# Fitting a minibinder to ribosomal protein bL17

A phenylalanine stood out from a helix studded with arginines, offering an aromatic foothold on a strongly basic surface. This was the site on large ribosomal subunit protein bL17, from unclassified Elusimicrobiota, that a 90-residue minibinder faced.

Target sequence: MGRRQLGVTSSHRRALLRNMATSLFKHERIETTIAKAKELRPYAEKLITHAKKGERFMVRRQIHDKMVFEKLFDVLAPRYAQRPGGYTRILRLAPRLGDNATRGMIMLVS

Starting binder: DEIEEIVAELIELIEEYADDEDLFDDLYEVADAVRRGASKAEFDKVQDKFYWKVLDSAKERIEDEDEREEFLEKLFDALEKLYKIYKRNQ

All structures were modelled, and every verdict on binding was a prediction drawn from them, not a measurement.

At the start, that phenylalanine, target F57, lay against binder F76, L79, E80 and Y83 on helix 4. On the same helix, D77 and E80 formed salt bridges with target R61, and E69 with target R18. From binder helix 3, D48 paired with target R56 and R60, Y51 leaned on target R60, and W52 rested against target K66 and F69.

## 1. E69I/E73L/F76W

The E69I/E73L/F76W variant was a poorer predicted binder than the start. These helix 4 substitutions removed the acid paired with target R18, replaced another that grazed target R14 and R61, and enlarged the ring against target F57, R60 and R61. No reliable pose emerged, so the cause remained open.

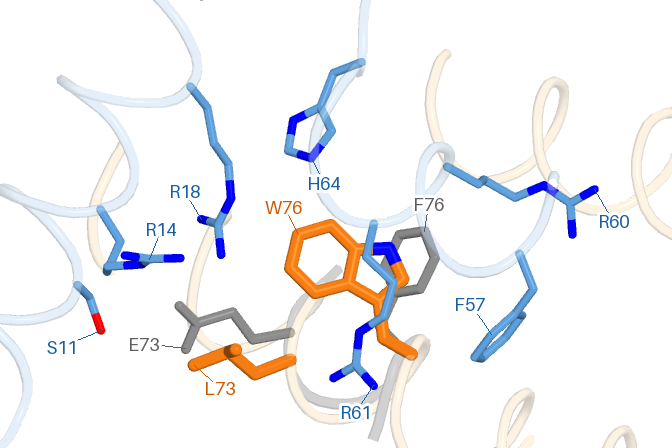
Binder F76W and E73L, with old side chains gray and new ones orange, near target residues in blue, including R14, F57 and R61. Throughout, dashed lines are the polar contacts of just the one model drawn; only those that persist from model to model count as bonds in the text.

## 2. F76E

On its own, F76E was predicted to diminish binding. The model could not place this variant with confidence. Losing the ring that covered target F57, R60 and R61 probably cost more than an acid could repay in the starting design.

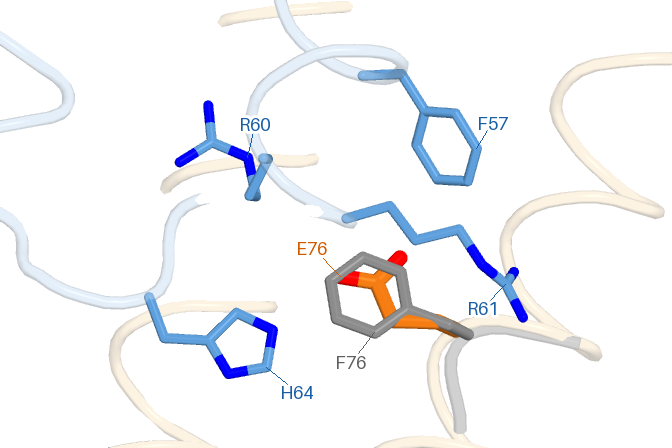
Binder F76E, laid onto the earlier pose, beside target F57, R60, R61 and H64.

## 3. I3V/I11K/Q47E

I3V/I11K/Q47E was predicted to boost binding and became the running best. On helix 3, Q47 had only brushed target F57, whereas E47 formed a salt bridge with target R60. Binder W52 also reached target H64, while F76 lost its backbone hydrogen bond to target R61. Neither helix 1 position made lasting contact, so the new charge pair was the likeliest contributor, though it was not tested alone.

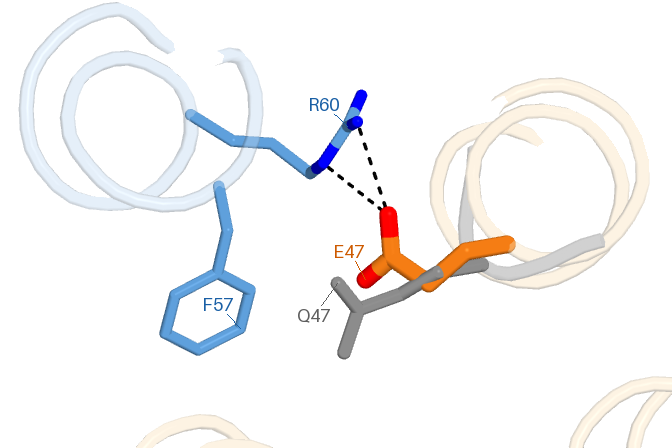
Binder Q47E beside target F57 and R60.

## 4. V3I/E47H/Y83H

V3I/E47H/Y83H gave a poorer predicted binder than the running best. Binder H47 settled against target F57, giving up the salt bridge to target R60, as one would expect of a mostly neutral side chain. H83 still met target F57 and position 3 stayed out of contact, which pointed toward the missing acid.

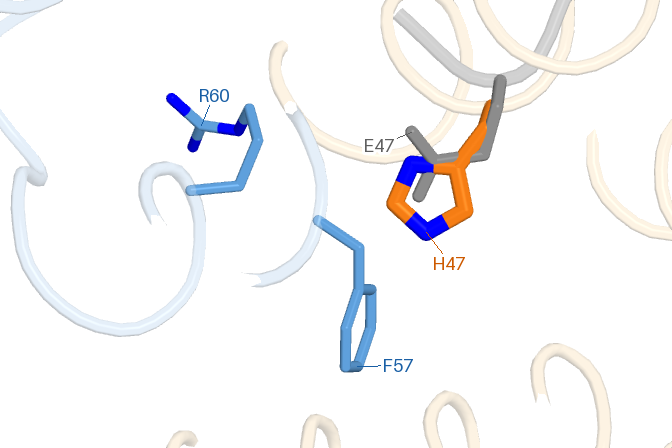
Binder E47H with target F57 and R60.

## 5. W52E/D77Q/L79I

Predicted binding diminished with W52E/D77Q/L79I. The helix 3 tryptophan had spanned target H64, K66 and F69; glutamate kept only K66, albeit with a salt bridge. On helix 4, Q77 lost the pairing with target R61, while I79 stayed on target F57. The new charge pair apparently could not offset the combined losses.

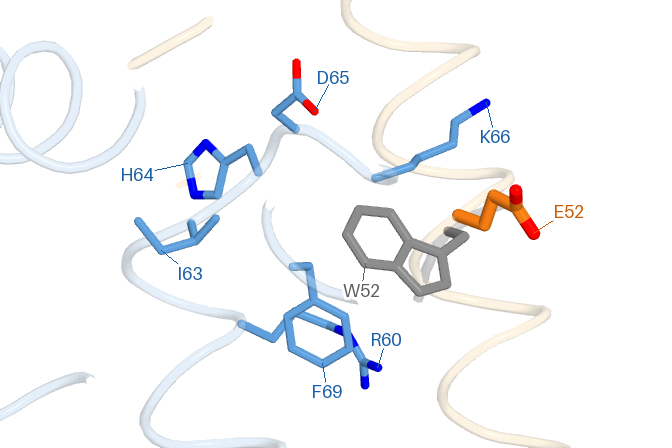
Binder W52E near target H64, K66 and F69.

## 6. W52F/E80K/Y83F

The W52F/E80K/Y83F variant was a poorer predicted binder. The smaller ring at 52 held target K66 and F69 but no longer reached H64. Binder K80 and F83 both remained on target F57, yet the salt bridges from positions 77 and 80 to target R61 disappeared. Reversing a charge beside that arginine may have disrupted both.

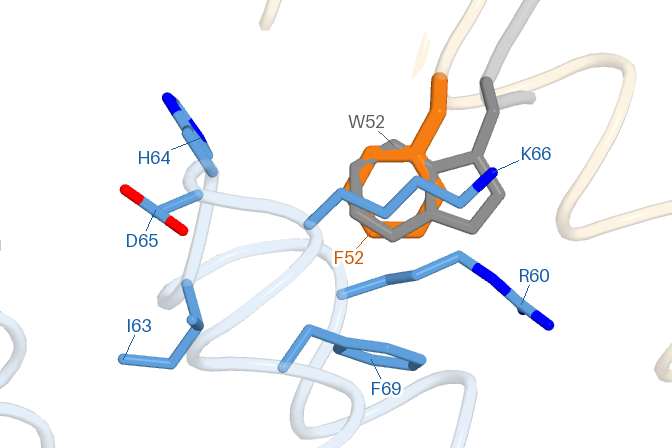
Binder W52F facing target H64, K66 and F69.

## 7. L10F/F76Q/Y83E

L10F/F76Q/Y83E was predicted to diminish binding. Binder Q76 left target F57 and made backbone-mediated hydrogen bonds with target R60 and R61. E83 stayed on target F57 and paired with R60, while F10 on helix 1 made no steady contact. Elsewhere, binder D44 gained a salt bridge to target R56, but L79 lost target F57 and K40 lost target G54. The added polar contacts seemingly did not make up for the lost packing.

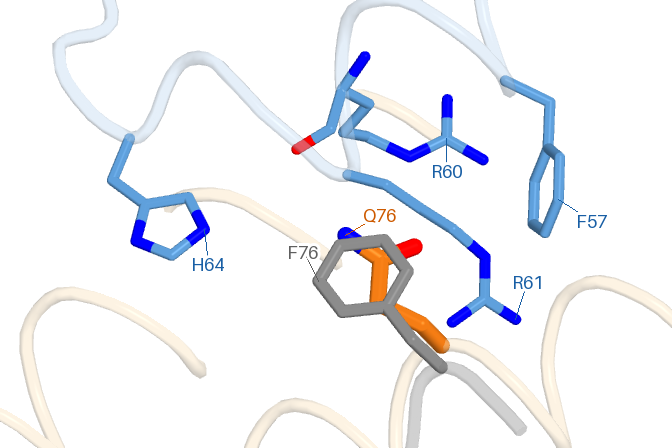
Binder F76Q among target F57, R60, R61 and H64.

## 8. E47Y/Y51D/W52K

Substituting E47Y/Y51D/W52K along helix 3 produced a poorer predicted binder. D51 gained a salt bridge to target R60, but binder D48 lost its own, as did position 47, whose tyrosine lay on target F57. Of the tryptophan's partners, K52 retained only target K66, a like charge. Both the reduced pairing and the missing ring plausibly hurt.

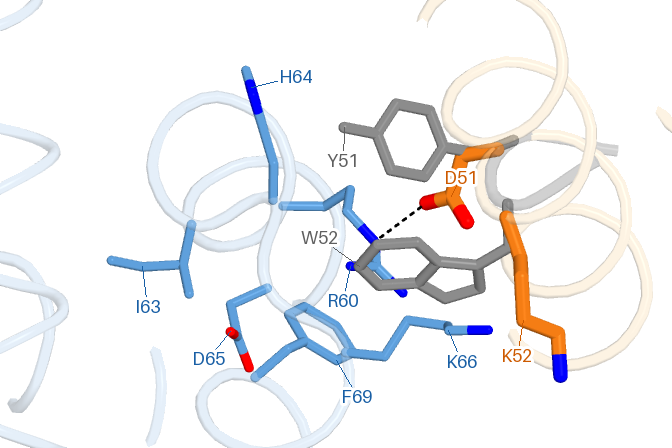
Binder W52K and Y51D near target R60, H64, K66 and F69.

## 9. E29A

E29A left predicted binding essentially unchanged and was not kept. This helix 2 position made no persistent contact with the target as either glutamate or alanine.

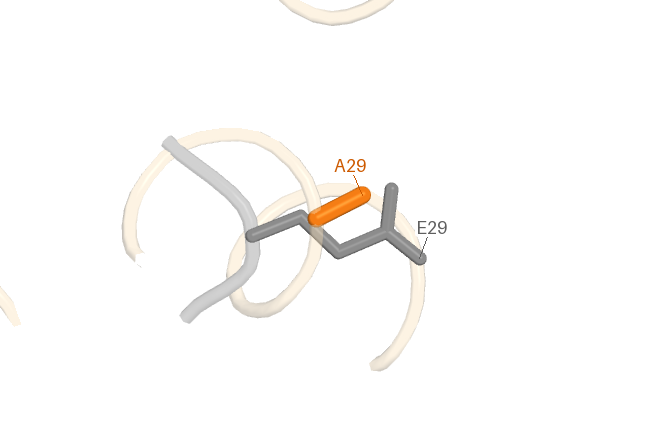
Binder E29A, with no target residue close enough to draw.

## 10. Y51G/E73N/F76E

Y51G/E73N/F76E made a better predicted binder and became the running best. With the tyrosine gone, G51 scarcely met target R60, and binder W52 now lay against that arginine. N73 gave up the salt bridge that E73 had by then formed with target R14. E76 lost the ring's contacts with target F57 and R60, but kept R61 and hydrogen-bonded to target H64.

F76E alone had diminished predicted binding in variant 2, so context mattered. Removing two bulky rings together may have let the helices settle differently, but no single substitution could be credited.

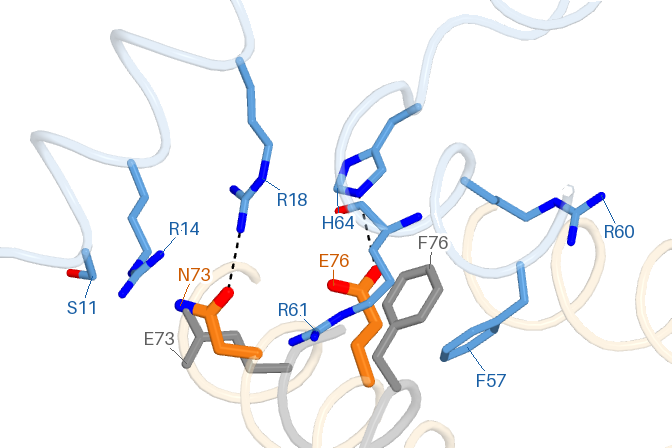
Binder F76E and E73N near target R14, F57, R61 and H64.

## 11. E76S

The single substitution E76S was predicted to boost binding and was carried forward. Serine stayed against target R61 and exchanged the hydrogen bond to target H64 for one to the backbone of target F57. The pose shifted: binder N73 hydrogen-bonded to target R61, and E69 lay against target R14.

There were costs, since binder K40 lost target G54, and E80 left target R61 and came close to the like-charged target E55. A short hydroxyl side chain probably allowed a close approach to the target helix that outweighed them.

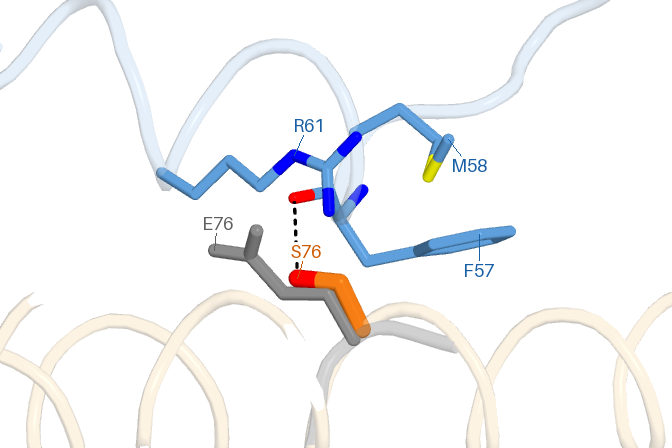
Binder E76S, with the old binder laid onto the new pose, beside target F57, M58 and R61.

## 12. A8E

With A8E, predicted binding held level, and the running best stood. Neither side chain at this helix 1 position steadily engaged the target, so the extra acid had no partner there.

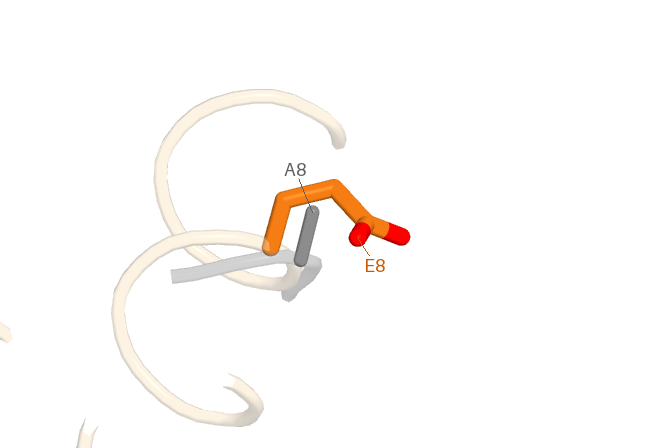
Binder A8E, with no target residue within drawing range.

## 13. S76E/D77N/E80K

S76E/D77N/E80K was neither a better nor a poorer predicted binder, and was set aside. E76 traded serine's backbone hydrogen bond for a salt bridge with target R61 and contact with M58. K80 moved from target F57 to M58, removing the like-charge pairing with target E55, while N77 lost only a glancing contact. Binder E65 also paired with target R14. Gains and losses may have cancelled.

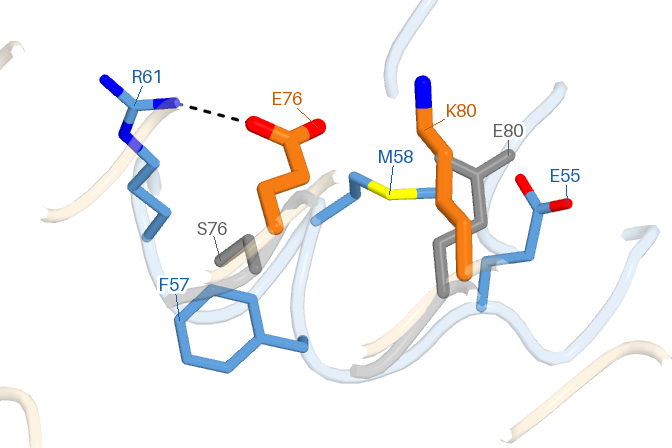
Binder S76E and E80K with target E55, F57, M58 and R61.

## 14. Y28D/S76E/Y86W

Y28D/S76E/Y86W was a far poorer predicted binder. E76 paired with target R61 and hydrogen-bonded to H64, and the pose shifted, undoing the contact changes that had accompanied serine. Positions 28 on helix 2 and 86 on helix 4 had no steady target contact before or after. The contacts did not explain so large a drop; those two substitutions might have disturbed the binder's own fold.

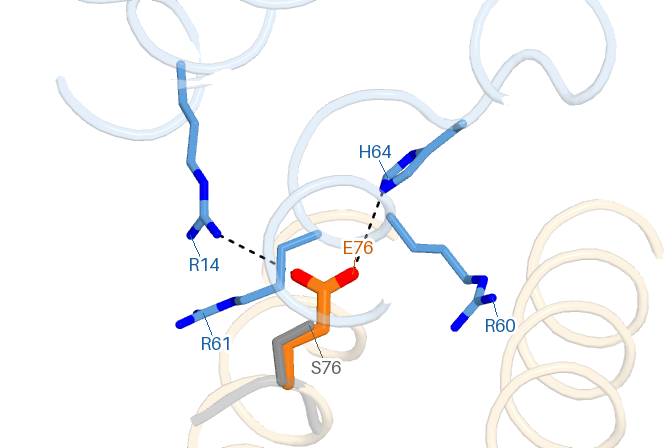
Binder S76E, with the old binder laid onto the new pose, near target R14, R60, R61 and H64.

## 15. E47H/E65M/N73S

E47H/E65M/N73S was predicted to diminish binding. Histidine at 47 again forfeited the salt bridge to target R60, and the shorter S73 lost the hydrogen bond to target R61. On helix 4, M65 made fuller contact with target S11, but binder Y83 let go of target G54 and E55. The looser hold on both arginines was a plausible cause.

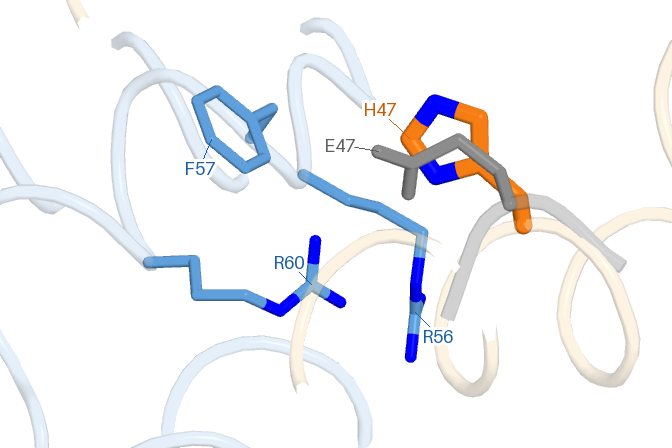
Binder E47H beside target R56, F57 and R60.

## 16. D66K/S76D/Y83N

Predicted binding stayed about the same with D66K/S76D/Y83N, so the running best was retained. K66 on binder helix 4 lost the salt bridge to target R14. N83 kept target F57 but lacked the tyrosine's hydrogen bonds to the backbone of target K53 and G54. In a shifted pose, binder D76 and E80 both paired with target R61 and K40 regained target G54, perhaps compensating.

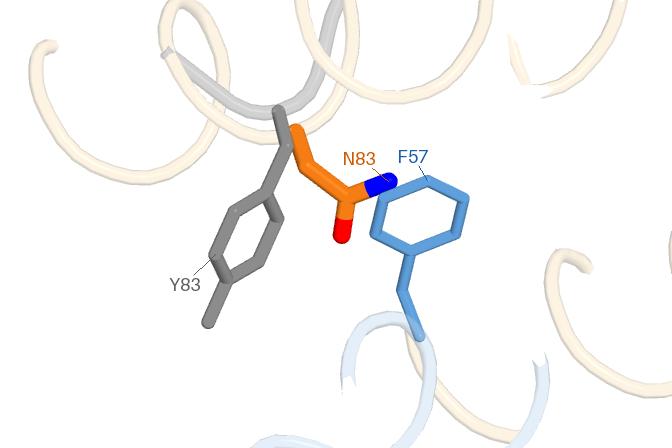
Binder Y83N, with the old binder laid onto the new pose, beside target F57.

## The final design and what the target favored

The best design was variant 11, a far better predicted binder than the start, with a confidently modelled interface. It carried I3V/I11K/Q47E/Y51G/E73N/F76S.

Final binder: DEVEEIVAELKELIEEYADDEDLFDDLYEVADAVRRGASKAEFDKVEDKFGWKVLDSAKERIEDEDEREEFLNKLSDALEKLYKIYKRNQ

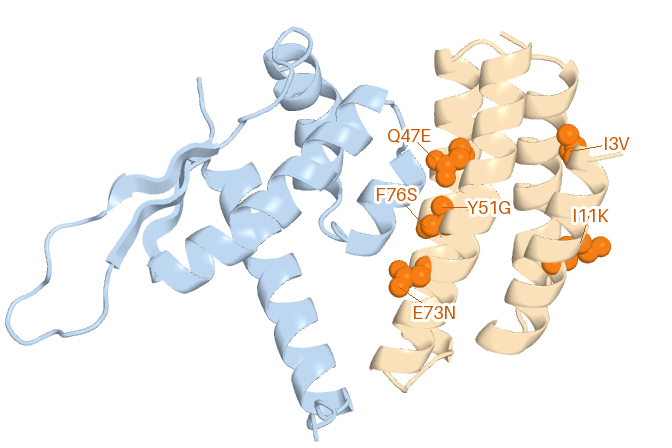
The whole final complex, with the target pale blue, the binder pale orange and side chains that differ from the start as orange spheres.

The predictions favored acids placed directly opposite the target's arginines: binder E47 at target R60, D48 at target R56 and R60, D66 at target R14, and E69 at target R14 and R18. They also favored a broad aromatic at binder position 52, where tryptophan covered target R60, H64, K66 and F69. Binder L79, E80 and Y83 surrounded target F57, with the tyrosine also bonding to nearby backbone, although one variant replaced it without net loss.

At binder position 76, a small hydrogen-bonding serine was preferred to glutamate once G51 and N73 were present, and N73 then engaged target R61. This was the only gain traced to a single substitution.

The predictions argued against removing the acid at 47 or the tryptophan at 52, though those substitutions always came with others. Changing charge away from the interface did nothing by itself, and new salt bridges did not rescue variants that gave up established packing or charge pairs elsewhere.